Minibinder designs against a LexA repressor DNA-binding domain-containing protein

The target was a LexA repressor DNA-binding domain-containing protein from Paenibacillaceae.

Target sequence: MNNHNKPLTRRQTEALQFIKSFVSKNGYPPTVREIADHMQYQSASTAFQLLEVLVRKGYIKKGSRPRELQIVGYESMAEKDAEIARLREALVRIAGMNIIGSSAITMKSIANKALELIGGKAQ

Starting binder sequence: SSVELAKFILKLLKIYNTPEVPDKAINSGFKMLMDDDISEEEREEILEVFKEVLEYMIKNSKDFRIEAKDFLEVVEELQ

Backbone model:
């Protein structure tokens, strides 16, 4: 969600894409030092100021701790794991159902509940 | 004032060849620009001085050239 965000420059986009790729690969965000290394900056403090630009433009949120960085609109890995667990539970219930009688209606109800949880997560 | 501090930083860059001065120039200049309490006139003056700082660094501070180029883009975006 970033409806009021100013556009990023090419270098700012490169930094954001590195953060996204790092999270996708590792399951946790990069440190400021790792960002500095990617951007070929000599100093982590300059990479910190680049991150402040991304924060001011609304693309990330950051805290004071190492790796305390969130991409606006991205789910954490823990949130994704919880959603996968909810979907797995719904599928196990469908697979374990007795098919005699009105099972198609029941399966639709269980599937609709799982879809509701997917669409309504964090709501 | 923030304008006089920015001018002082530019003078330091021309005198000293240590890595600490270019790093502080980028970080201090950016913090001055993002200060919500400066007037628009002060901000315009700081932008011009900071642009001179970054252009000087691109020419004369090879170790910080990449950072200086990236933050020159930020300055131009703000002008």
């Amino acid at each position: 969600m970033n409806n009021h965000n100013k556009p990023l420059t090419r270098r700012q986009t490169e930094a954001l894409q590195f953060i996204k790729s790092f999270v996708s690969k590792n399951g946790y965000p990069p440190t400021v030092r790792e960002i500095a290394d990617h951007m070929q900056y000599q100093s982590a403090s300059t990479a910190f100021q680049l991150l402040e630009v991304l924060v001011r433009k609304g693309y990330i949120k950051k805290g004071s701790r190492p790796r305390e960085l969130q991409i606006v609109g991205y789910e954490s890995m823990a949130e994704k794991d919880a959603e996968i667990a909810r979907l797995r539970e719904a599928l196990v219930r469908i697979a374990g159902m007795n098919i005699i009688g009105s099972s198609a209606i029941t399966m639709k109800s269980i599937a609709n509940k799982a879809l509701e949880l997917i669409g309504g997560k964090a709501q | 004032s923030s304008v006089e501090l920015a001018k002082f930083i530019l003078k330091l860059l021309k005198i000293y060849n240590t890595p600490e001065v270019p790093d502080k120039a980028i970080n201090s200049g950016f913090k001055m620009l993002m200060d919500d309490d400066i007037s628009e006139e002060e901000r315009e003056e700081i932008l011009e001085v900071f642009k001179e700082v970054l252009e000087y660094m691109i020419k004369n501070s090879k170790d910080f050239r990449i950072e200086a180029k990236d933050f020159l883009e930020v300055v131009e975006e703000l002008q």

All structures and outcomes here were computed rather than measured, with each edit's effect inferred from a prediction of the interface.

The first candidate carried F64I in a binder loop, and predicted binding was weaker. F64 had rested against the target's Q42, whereas the variant could not be placed on the target with confidence. Isoleucine is also hydrophobic, so the loss may reflect a need for the ring's reach or flat face.

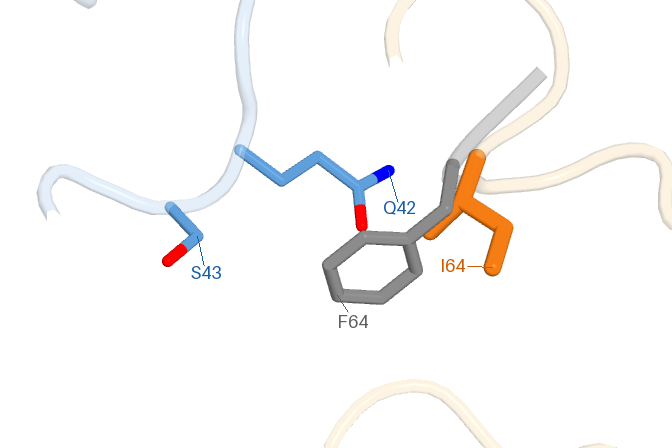
F64I near target Q42 and S43, with the old side chain in gray, the new one in orange and target residues in blue. Dashes in these pictures mark polar contacts in a single prediction; the text goes by what most predictions agree on, which may be fewer bonds.

F30P+E67I was predicted to destabilize the complex. F30, in the binder's helix 2, had lain against target Q49 and V53. E67, in helix 4, had touched target Y41 and T46 and hydrogen-bonded to the backbone of Q42. No reliable arrangement emerged for the variant. Proline tends to disrupt helices and isoleucine's side chain cannot hydrogen-bond, so either edit could have been responsible.

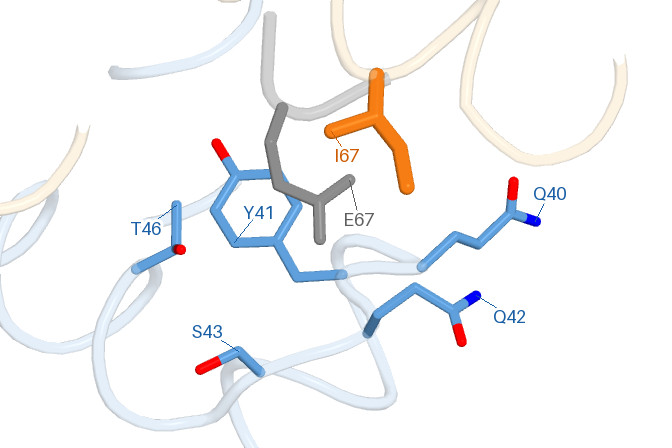
E67I, overlaid on the earlier design's pose, near target Y41, Q42 and T46.

With E67S alone, predicted binding fell below that of the starting design, and the binder's position was uncertain. Serine is polar, but probably too short to reach the target's Q42 backbone or to cover Y41 as glutamate had.

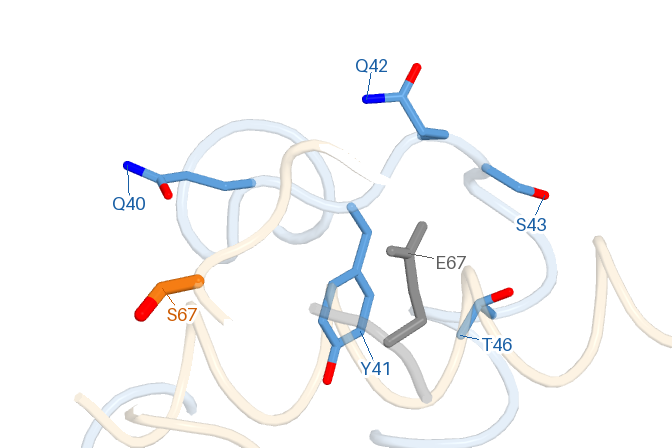
E67S, overlaid on the earlier design's pose, near target Y41, Q42 and T46.

D70E+F71Q, both in helix 4, weakened predicted binding. Binder D70 had formed a salt bridge with target R11 and a hydrogen bond with Y41, while F71 sat against target T46 and Q49. The variant had no dependable placement. Lengthening the acid may have spoiled its geometry, or replacing the ring with an amide may have cost packing; the two effects could not be separated.

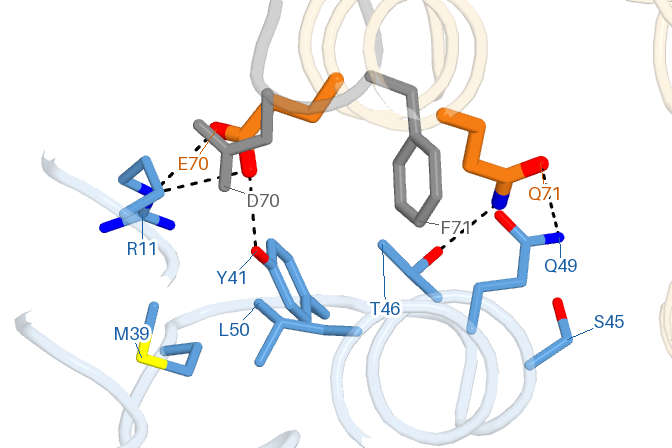
D70E+F71Q near target R11, Y41, T46 and Q49.

The next candidate, E77V, was predicted to destabilize the complex. E77 in helix 4 had formed a salt bridge with target K57, which valine cannot make. The variant's docking was uncertain, but the outcome suggested that this charge pair helped hold the binder in place.

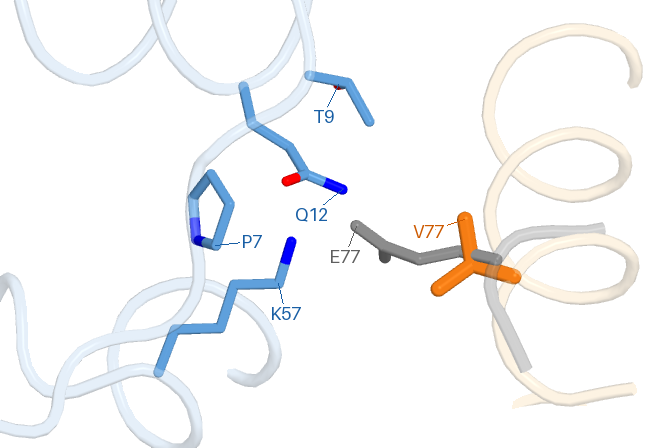
E77V, overlaid on the earlier design's pose, near target Q12 and K57.

F30Y made predicted binding much stronger and became the working design. Tyrosine kept the ring against target Q49 and V53 while adding a hydroxyl. Elsewhere on helix 2, binder I26 came against target T46, and D23 gained backbone hydrogen bonds to target S43 and S45. Earlier hydrogen bonds from D23 to S45 and T46, and from N27 to S45, were lost. The helix may have settled into a better fit, although the contacts at position 30 did not themselves explain so large a gain.

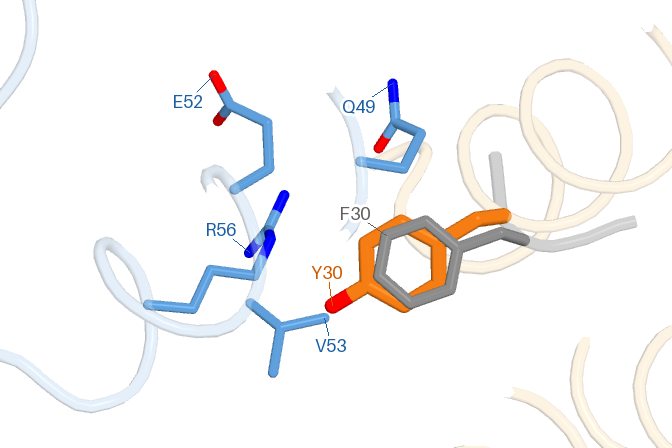
F30Y near target Q49, V53 and R56.

N27T, in helix 2, was predicted to destabilize the complex greatly relative to the new working design. Threonine still touched target S45 and Q49, but lacked the hydrogen bond that asparagine had by then formed with Q49. Binder D23 also lost its backbone hydrogen bonds to target S43 and S45, suggesting that the change had disturbed this end of the helix.

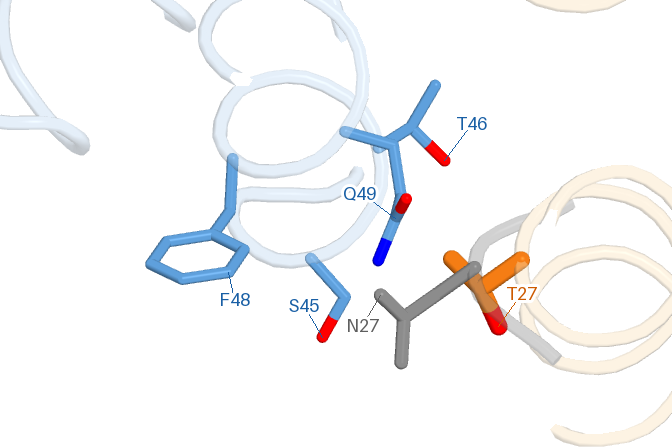
N27T near target S45 and Q49.

For N27T+G29L, predicted binding was stronger, and this candidate became the working design. T27 now hydrogen-bonded to both the side chain and backbone of target S45, in place of asparagine's bond to Q49. Binder D23 lost its backbone bond to S45 but kept the one to S43. Position 29 had no consistent contact with the target before or after, yet G29L was the only difference from the previous candidate. Leucine favors helices more than glycine does and may have steadied helix 2 so that threonine could engage S45. G29L was not tested alone.

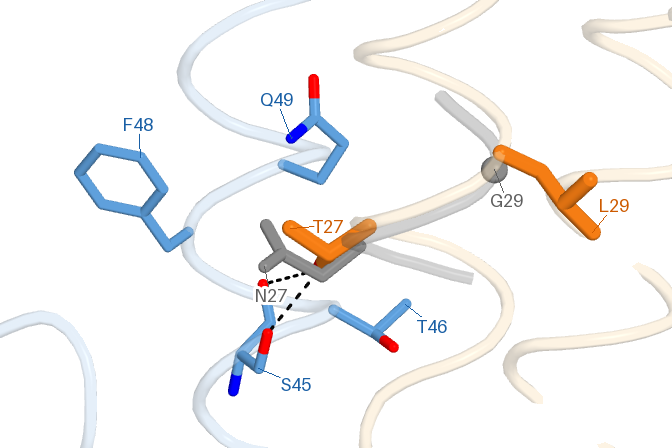
N27T+G29L, with target S45, T46 and Q49 drawn.

D23N+K24Q, both in helix 2, gave weaker predicted binding. N23 kept the backbone hydrogen bond to target S43 but lost the other bond that aspartate had made to it. Q24 gained a hydrogen bond to target S45, which lysine had only grazed. The charged aspartate may have been the better partner for S43, though neither edit was isolated.

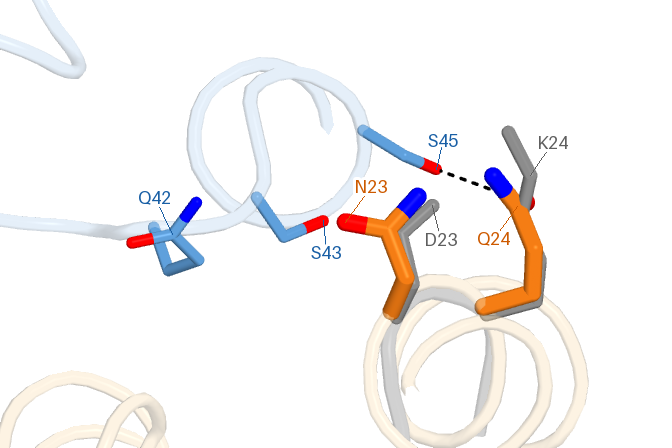
D23N+K24Q near target S43 and S45.

K31T+M34Y left predicted binding essentially unchanged and was not carried forward. Both sites lay in helix 2. Threonine, like lysine, only brushed target Q49, and tyrosine rested on target R56 as methionine had. The similar contacts were consistent with the similar outcome.

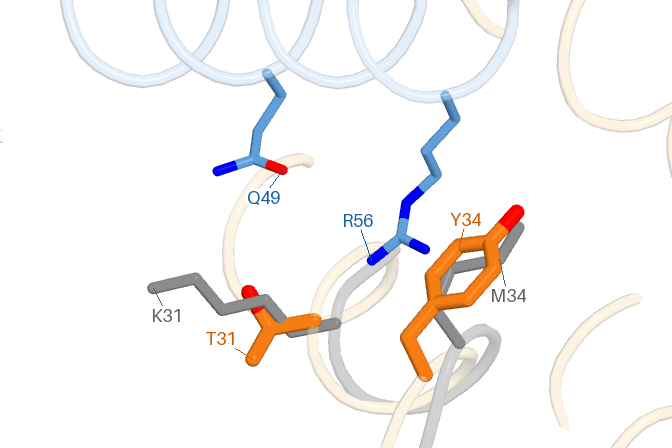
K31T+M34Y near target Q49 and R56.

L12K+M34F was predicted to stabilize the complex and became the working design. F34 took over methionine's contact with target R56, while position 12, in binder helix 1, made no lasting target contact as either residue. An aromatic face can pair well with arginine, but tyrosine at 34 had brought no net gain alongside K31T. The contacts did not explain the improvement, and neither edit could be credited alone.

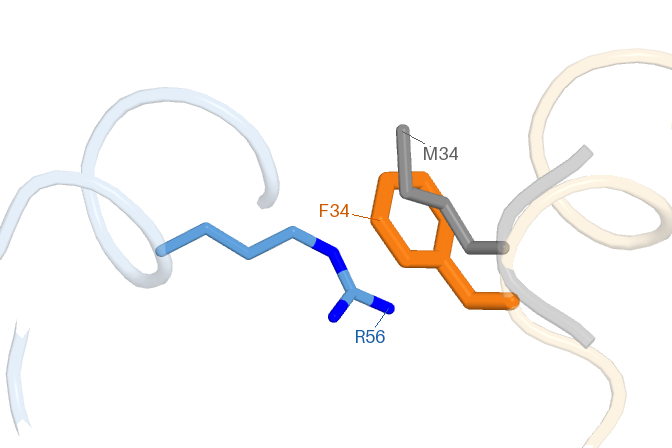
M34F near target R56.

With F64S, predicted binding was much weaker. In the working design, this binder loop residue lay against target Q42 and S43; with serine, the complex had no well-defined arrangement. Together with F64I, this suggested that the target's loop favored a broad ring, which neither a small polar side chain nor a branched hydrophobic one supplied.

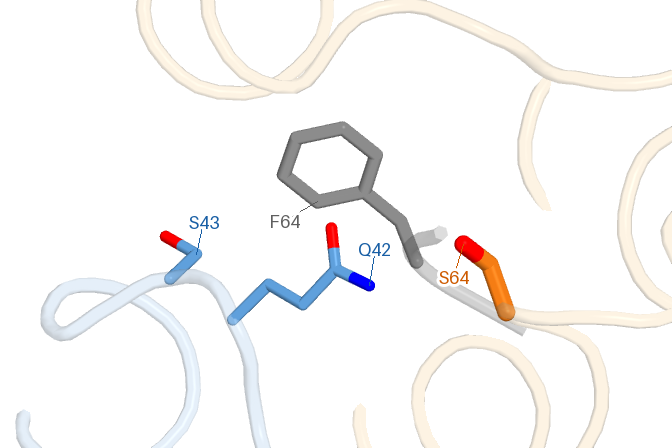
F64S near target Q42 and S43.

F71I was predicted to destabilize the complex severely. By this stage F71 spanned target T46, Q49, L50 and V53, whereas isoleucine reached only T46. Binder E67 gained contact with target Q42 and a hydrogen bond to T46, but helix 2 lost the D23 backbone bond to S43, the I26 contact with T46 and the T27 bond to the S45 backbone. The ring therefore seemed to support the seating of both helices.

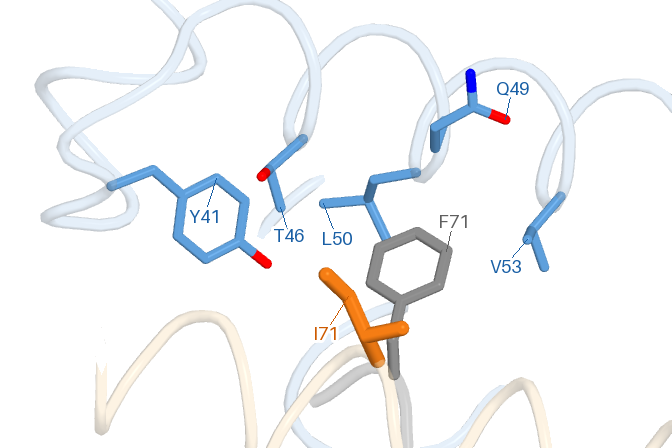
F71I near target T46, Q49, L50 and V53.

Predicted binding also fell sharply with F71L. Leucine retained target T46 and Q49 but missed L50 and V53, with the same gains at binder E67 and the same losses along helix 2. Since both aliphatic replacements behaved alike, the site probably needed phenylalanine's size and shape as well as its hydrophobicity.

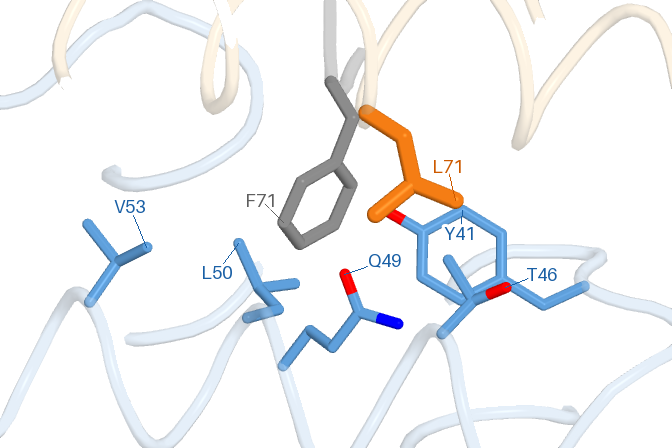
F71L near target T46, Q49, L50 and V53.

F71H+E77Y led to far weaker predicted binding, and the binder could not be reliably positioned. Histidine offered a smaller, more polar ring for the patch around target L50 and V53, and tyrosine removed the charge that had paired with target K57. Both binder positions had been sensitive to single edits, so either could have contributed.

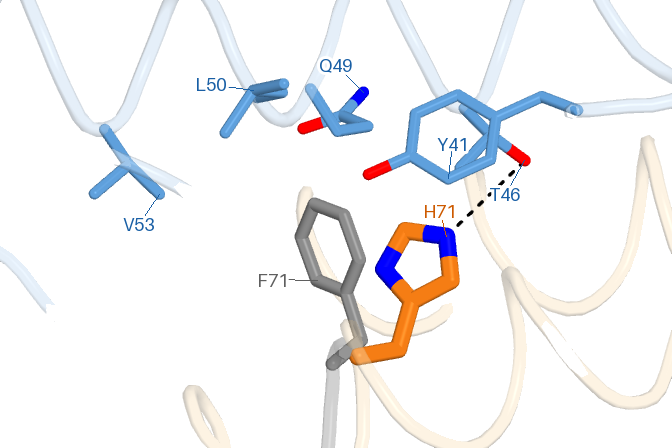
F71H near target T46, Q49, L50 and V53.

D23E+K31Y was predicted to destabilize the complex substantially. Binder D23 had hydrogen-bonded to target S43, and K31 had made only marginal contact with target Q49. Glutamate may have been too long for the S43 site, or tyrosine too bulky beside Q49, but the variant's placement was too uncertain to tell.

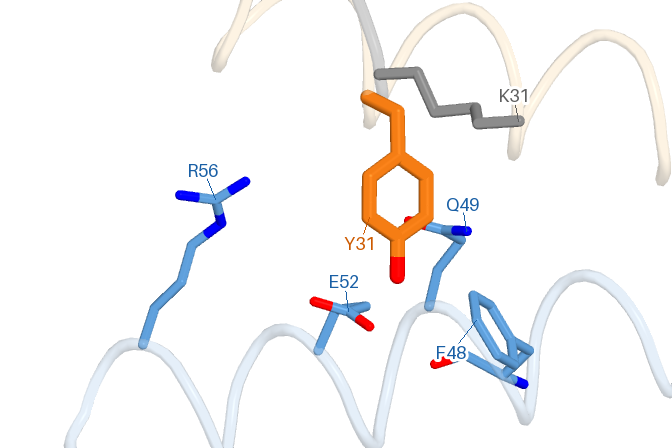
K31Y, overlaid on the earlier design's pose, near target F48, Q49 and E52.

The best design overall carried L12K+N27T+G29L+F30Y+M34F. Its predicted binding was much stronger than that of the starting design, and its interface was modelled with confidence.

Final binder sequence: SSVELAKFILKKLKIYNTPEVPDKAITSLYKMLFDDDISEEEREEILEVFKEVLEYMIKNSKDFRIEAKDFLEVVEELQ

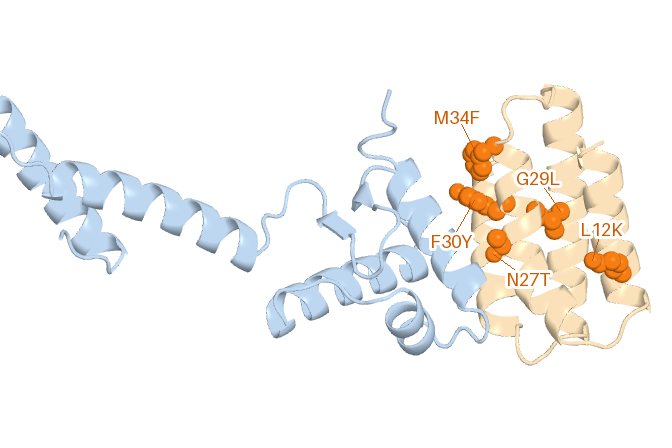
The whole final complex, with the target in pale blue, the binder in pale orange and side chains that differ from the start as orange spheres.

The predictions favored a binder that met this target with aromatic rings and well-placed acids. Phenylalanine at binder position 71 covered target T46, Q49, L50 and V53, and another at 64 lay on Q42 and S43. Tyrosine at 30, the clearest gain from a single edit, rested on target Q49, V53 and R56 and hydrogen-bonded to R56 in the final model. F34 also met R56, though that site seemed more tolerant. Among the binder's acids, E67 reached the target's Q42 and S43 backbone, E77 paired with K57, D70 with R11 and Y41, and D23 with S43; the last two acids were only ever changed alongside other edits. Binder I26, I66 and V74 added hydrophobic contact with target T46, Q40 and Y41, and V53 respectively, but were never varied.

Threonine at binder position 27 suited target S45 only when accompanied by leucine at 29, so the predictions favored keeping that pair together. They disfavored smaller or nonaromatic side chains at 64 and 71, and shortening or neutralizing the glutamates at 67 and 77.